User: How does this starting nanobody sit on its target, a ferrous iron transporter FeoA-like domain-containing protein from Lactobacillales?

Target: MKLLELKLKEEAVIKKVAHPDEQMNQRLLDLGFYAGGRVKMVLISPKKDPKAYEVRGTVIAIRNDDAKYIEVEVEE

Nanobody: QLQLVESGGGLVQAGGSMRLSCAASGSIRYFDMGWHRQAPGKQRELVAAILDGSTYYDDSVKGRFTISRDNTKNTVYLQMNSLKVEDTAVYYCARIPTGGDPRSYWGQGTQVTVSS

In silico complex, binder last:
């Protein structure tokens, strides 16, 4: 599933980050969005875009247009 | 270079109230802002945030804490009511980074101590 599809408070493991813009892809990696990393949905803005995620203890706001390139798997 | 300076911390009795302030050295009108806290021996955790006009509160503080901002004073506030001993921590003001603007800004922290 894609990162933006997480429900509020849901936790997941990042499977793949493959943004078509190489600079944006590097920014996502630098912020902590990388394969094997853990992520939690923590805030949905009023328009449901952007959303905020916690990675490595830091909250980061990501637009849906960027989050759609991040694949995640919800832990069971 | 944005600087954030927290103030308003100190010693307070359980059940009491306290307001923290975060003064920014420049405009924060278009920044997402948050308060984090770190208790001794624990990981830093997000307590409250403002993201594009939406507020977030950790379940442990919901109903007791209120985050707000005054863009004309470039200041973010955290009103803390019904304080508990477990709220004892260093409180940090921070800008929430985005994919489009990954810059991270943190204050130095203000100590809040809640006594029983």

Model: All structures and outcomes here are computed predictions, with no binding measured. Numbering is sequential along each chain, not by an antibody scheme.

In CDR3, Pro97 and Gly99 form backbone hydrogen bonds with target Ala61, while Ile96 rests against target Val59 and Ile60. CDR2 covers target Val42, Leu43, Ser45, Pro46 and Pro50.

User: What does the first round do, with arginine in place of Leu51 and glutamate in place of Asp52?

Model: Leu51 lies against target Leu43 and Pro50; Asp52 grazes target Asp49 and Pro50. The pair is computed to be unfavorable. No reliable pose emerges, perhaps because arginine suits that nonpolar patch poorly.

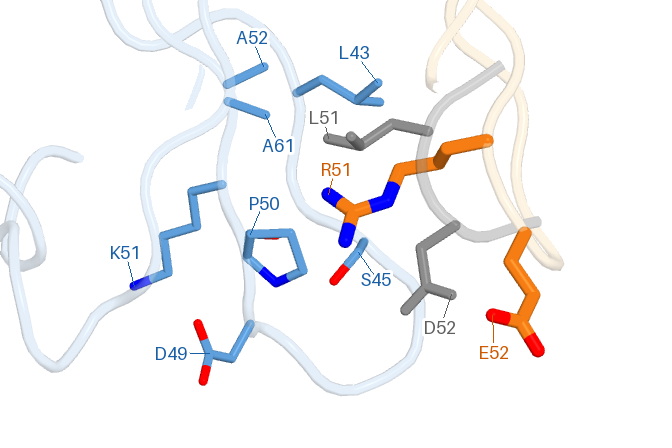
Arg51 and Glu52 (orange) and the old side chains (gray), overlaid on the earlier pose near target Leu43 and Pro50 (blue). Here and below, any dashes link polar atoms that lie close in one sampled model; the text counts only contacts that most of the models share.

User: What about tyrosine in place of both Asp52 and Thr55?

Model: Both make only light contact, Thr55 with target Leu43. The modelled interaction gets weaker, so the start remains the working design. The variant cannot be placed confidently; two rings may crowd CDR2.

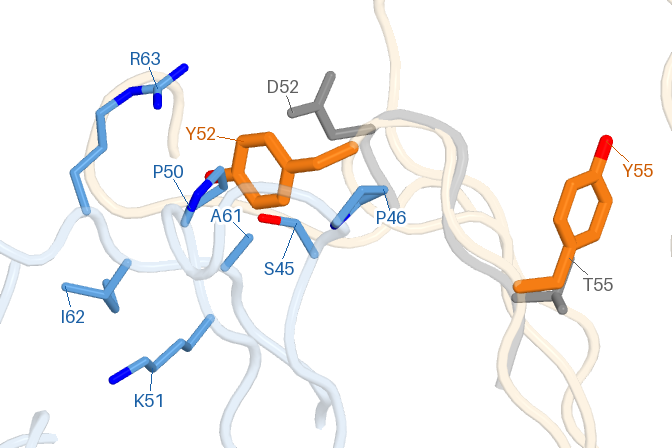
Tyr52 and Tyr55, overlaid on the earlier pose near target Pro46, Pro50 and Arg63.

User: And leucine in place of Gly99?

Model: Gly99 offers only its backbone bond to target Ala61. The modelled interaction gets much stronger, and this becomes the working design. Leu99 keeps that bond and nestles against target Met24, Leu28 and Asp66. Its backbone and that of Gly100 hydrogen-bond to target Arg27, while Pro102 shifts from target Leu31 to Arg27. Leucine probably fills a largely hydrophobic hollow that glycine leaves empty.

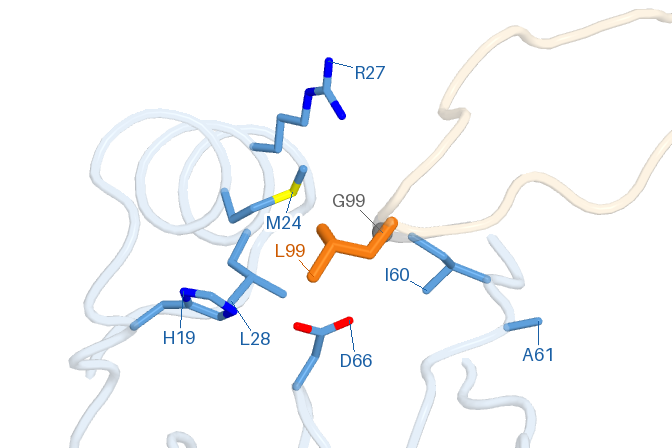
Leucine in place of Gly99, with target Met24, Arg27, Leu28 and Asp66.

User: Lysine in place of Asp32, with valine in place of Leu51?

Model: Asp32, in CDR1, brushes target Ala61; Leu51 now meets target Leu43, Lys51 and Ala52. This round is computed to be strongly unfavorable. Without a dependable pose, neither the reversed charge nor the shorter side chain can be singled out.

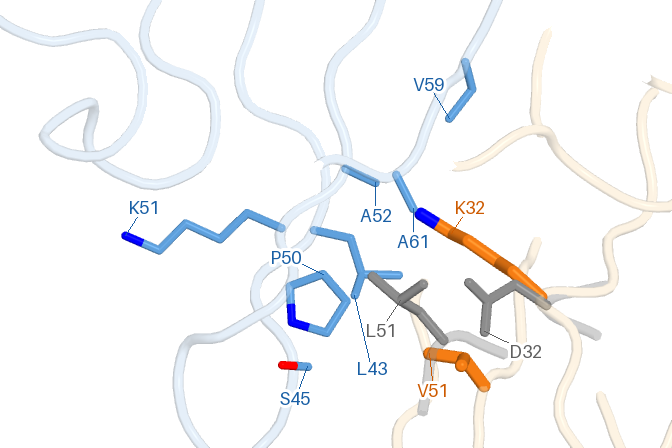
Lys32 and Val51, overlaid on the earlier pose near target Leu43 and Ala61.

User: How about serine in place of Gly53 and alanine in place of Ser54?

Model: In CDR2, Gly53 has no lasting target contact, and Ser54 leans on target Pro46. The modelled interaction weakens. Ser53 skims target Pro46 and Ala54 meets target Ser45 and Pro46, so the contacts don't explain the loss.

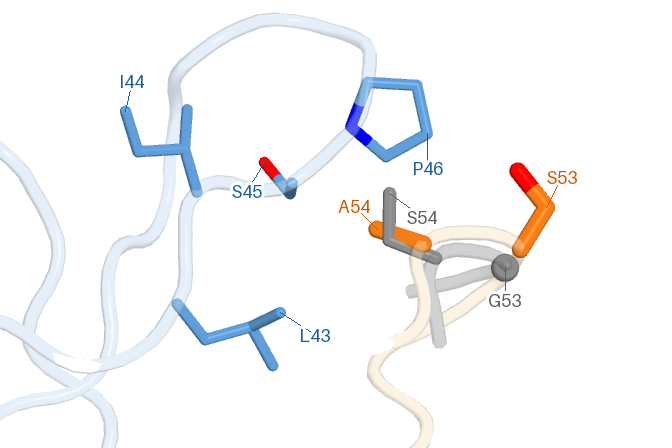
Ser53 and Ala54 substitutions beside target Ser45 and Pro46.

User: Leucine in place of both Ala49 and Asp52?

Model: Ala49, in CDR2, just reaches target Leu43; Asp52 skirts target Pro46, Asp49 and Pro50. Together the substitutions are computed to be very unfavorable. The pose becomes uncertain, possibly through crowding or the loss of aspartate's polar group.

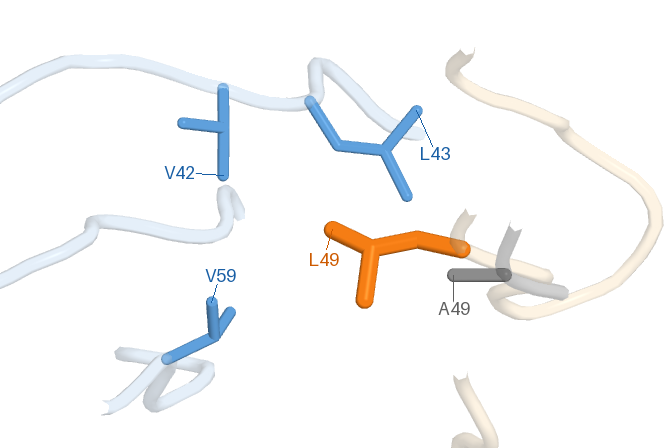
Leucine in place of Ala49, near target Val42, Leu43 and Val59.

User: What does valine in place of Gly53 do alone?

Model: That glycine has no steady partner on the target. The modelled interaction gets weaker. Valine finds no partner either. Since the serine variant also loses ground, the loop may need a backbone shape that glycine adopts most easily.

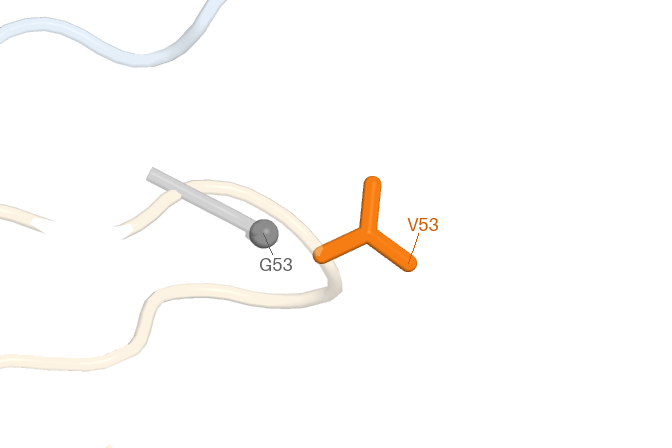
Valine in place of Gly53, with no target residue close enough to draw.

User: Glycine in place of Asp52, plus tyrosine in place of Gly100?

Model: Asp52 lightly contacts the target loop around Pro50, and Gly100's backbone bonds to target Arg27. The combination is computed to be unfavorable. Gly52 only grazes target Pro46. Tyr100 meets target Met24 and hydrogen-bonds to target Asp66, which may not repay the lost Arg27 bond or the missing aspartate.

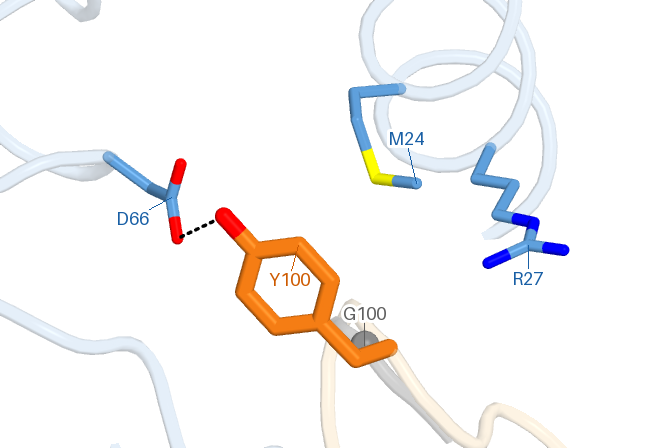
Tyrosine in place of Gly100, with target Met24, Arg27 and Asp66.

User: And tyrosine in place of Leu99?

Model: Leu99 sits among target Met24, Leu28 and Asp66. The modelled interaction becomes far weaker, with no trustworthy pose. The rigid ring is probably too bulky for that space.

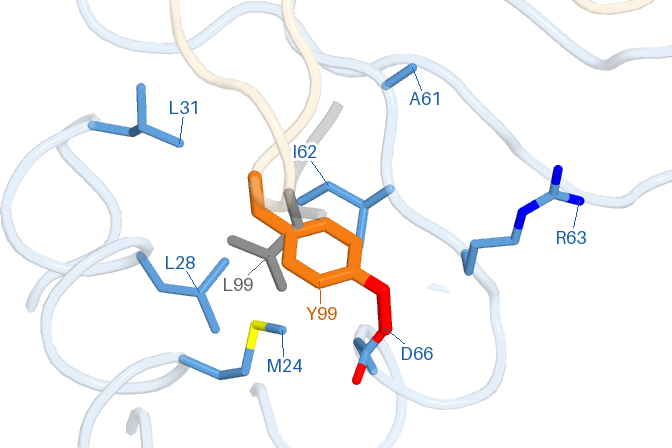
Tyrosine in place of Leu99, near target Met24, Leu28 and Leu31.

User: What about arginine in place of Leu99?

Model: The same leucine contacts are at stake. Arginine is computed to be highly unfavorable, so the working design keeps leucine. No clear pose results. Despite target Asp66 nearby, the site seems to prefer a compact nonpolar group to a long, positive one.

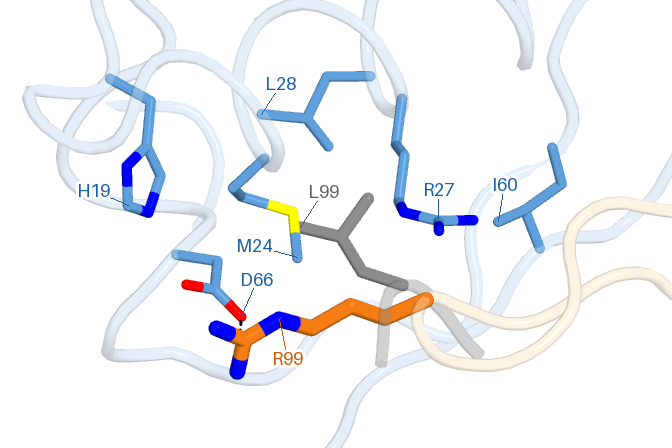
Arginine in place of Leu99, near target Met24, Arg27 and Asp66.

User: Glycine in place of Tyr30, with alanine in place of Tyr56?

Model: Tyr30, in CDR1, has no stable target contact; Tyr56, in CDR2, covers target Val42 and Leu43. The pair is computed to be strongly favorable, and both join Leu99 in the working design. Ala56 retains target Leu43, which framework Leu46 now also reaches. Framework His36 gains target Val59, and Leu51 moves from target Leu43 to Ser45. Removing bulk may let the nanobody settle closer, though neither substitution can take the credit alone.

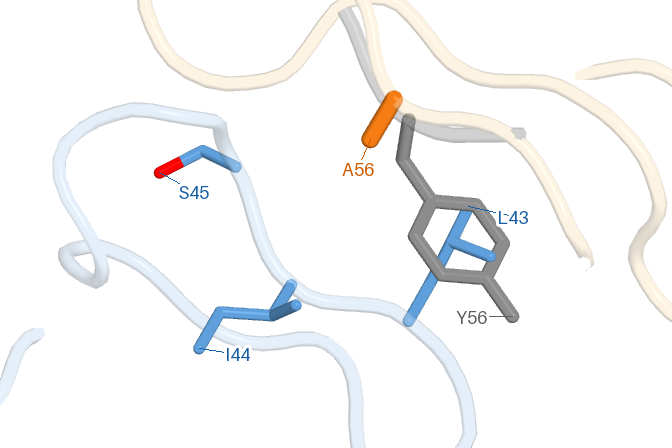
Alanine in place of Tyr56 near target Leu43, Ile44 and Ser45, with the old binder overlaid on the new pose.

User: Isoleucine in place of Ala49 and methionine in place of Ala56?

Model: Both alanines contact target Leu43, Ala49 only faintly. The modelled interaction gets much weaker. Both new side chains press on Leu43, and Met56 adds target Ile44 and Ser45. However, binder His36, Leu51 and Asp52 lose target Val59, Ser45 and Pro50 respectively, suggesting that bulk props the surfaces apart.

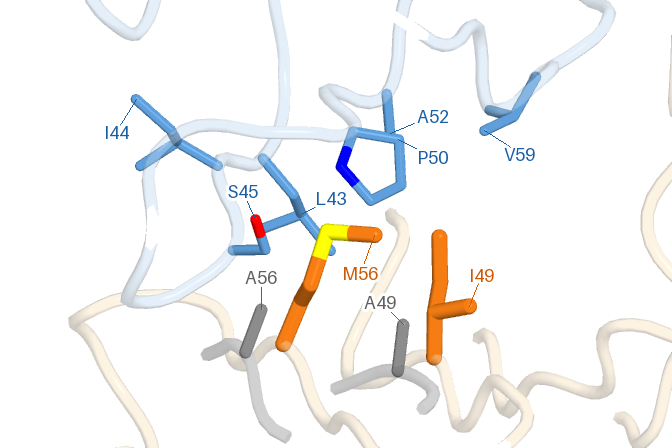
Ile49 and Met56 substitutions, with target Leu43, Ile44 and Ser45.

User: How about phenylalanine in place of Ala49 and tyrosine in place of Pro102?

Model: Ala49 brushes target Leu43, and Pro102 rests on target Arg27. This round is computed to be markedly unfavorable. Tyr102 keeps that contact, while Phe49 merely skims target Leu43, Pro50 and Ala61. The same His36, Leu51 and Asp52 contacts vanish, again consistent with crowding at binder position 49, though Tyr102 may contribute.

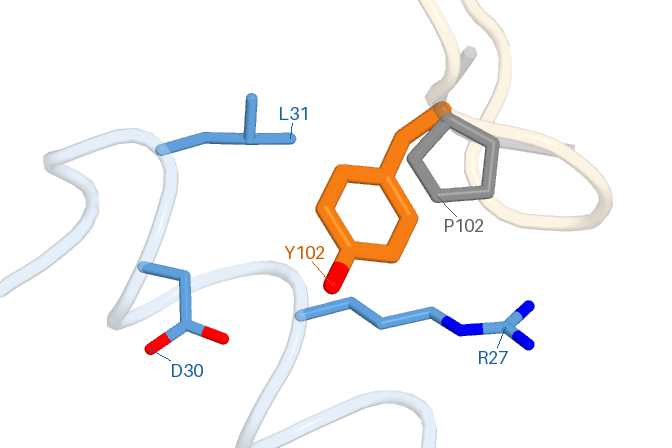
Tyrosine in place of Pro102, with target Arg27, Asp30 and Leu31.

User: And leucine in place of Thr98?

Model: Thr98, in CDR3, lightly touches target Ile60 and Ala61. The modelled interaction is essentially unchanged, and threonine stays. Leu98 sits against target Ala61, and CDR2 gains contacts with target Lys47 and Ser45. Meanwhile Leu51, Ser54 and Ile96 lose target Ser45, Pro46 and Val59 respectively, so gains and losses plausibly cancel.

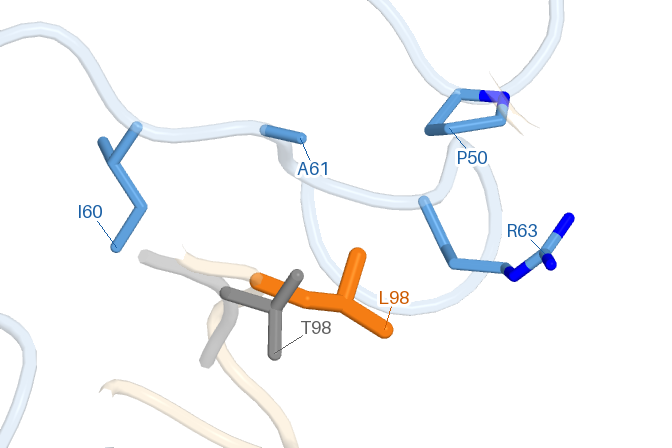
Leucine in place of Thr98, near target Ile60 and Ala61.

User: Tyrosine in place of Ile96?

Model: Ile96 spans Val59, Ile60 and Ala61 on a target strand. The modelled interaction weakens sharply. Tyr96 holds only target Val59. Despite some new contacts elsewhere, Pro97 loses its backbone bond to target Ala61, and His36 and Leu51 lose target Val59 and Ser45. The ring likely pushes CDR3 out of alignment.

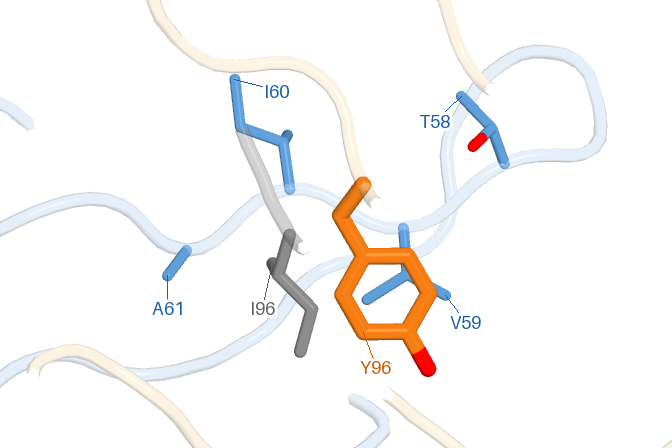
Tyrosine in place of Ile96, with target Val59, Ile60 and Ala61.

User: Isoleucine in place of Leu51, with tyrosine in place of Ala56?

Model: Leu51 contacts target Ser45, and Ala56 target Leu43. The pair is computed to be very unfavorable and is not kept. Ile51 meets target Pro50 and Ala61, Tyr56 stays on target Leu43, and His36 loses target Val59. Restored bulk may undo the closer fit, though isoleucine's branching could also matter.

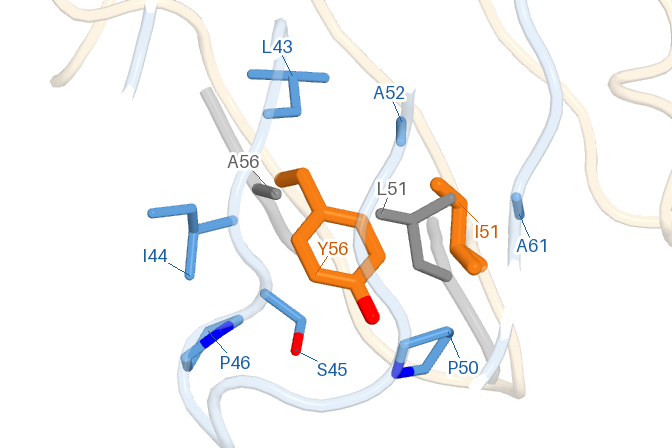
Ile51 and Tyr56 substitutions, with target Leu43, Pro50 and Ala61.

User: Which design comes out best, and what does this target want?

Model: The best carries Gly30, Ala56 and Leu99. Its modelled interaction is much stronger than the start's, with a confidently predicted interface.

Final design: QLQLVESGGGLVQAGGSMRLSCAASGSIRGFDMGWHRQAPGKQRELVAAILDGSTAYDDSVKGRFTISRDNTKNTVYLQMNSLKVEDTAVYYCARIPTLGDPRSYWGQGTQVTVSS

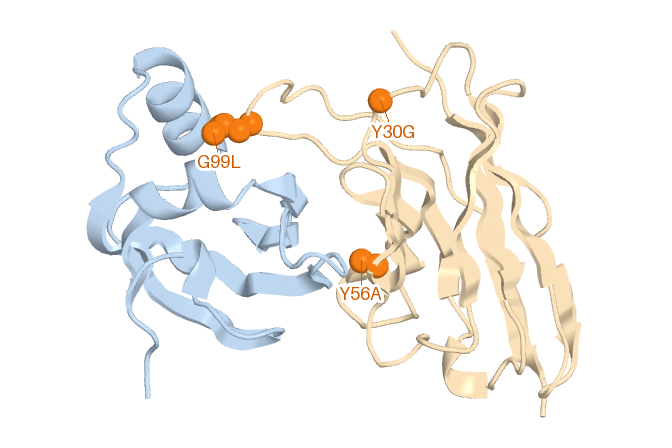
The final complex, with the target pale blue, the binder pale orange and side chains that differ from the start as orange spheres.

The predictions favor a medium-sized aliphatic side chain at binder position 99, against target Met24 and Leu28. They also favor Ile96 along the target strand, with backbone hydrogen bonds from Pro97 to target Ala61 and from Leu99 and Gly100 to target Arg27.

Near target Leu43 they favor small residues at binder positions 49 and 56, with framework His36 reaching target Val59, although that evidence, like that for Gly30, comes from paired substitutions. Leu51 meets target Ser45, while acidic Asp52 and Asp58 form salt bridges with target Arg63 and Lys9 respectively.

The predictions disfavor tyrosine at binder position 96, tyrosine or arginine at 99, and replacing Gly53. Every pair that alters Leu51 or Asp52 is also computed to be unfavorable.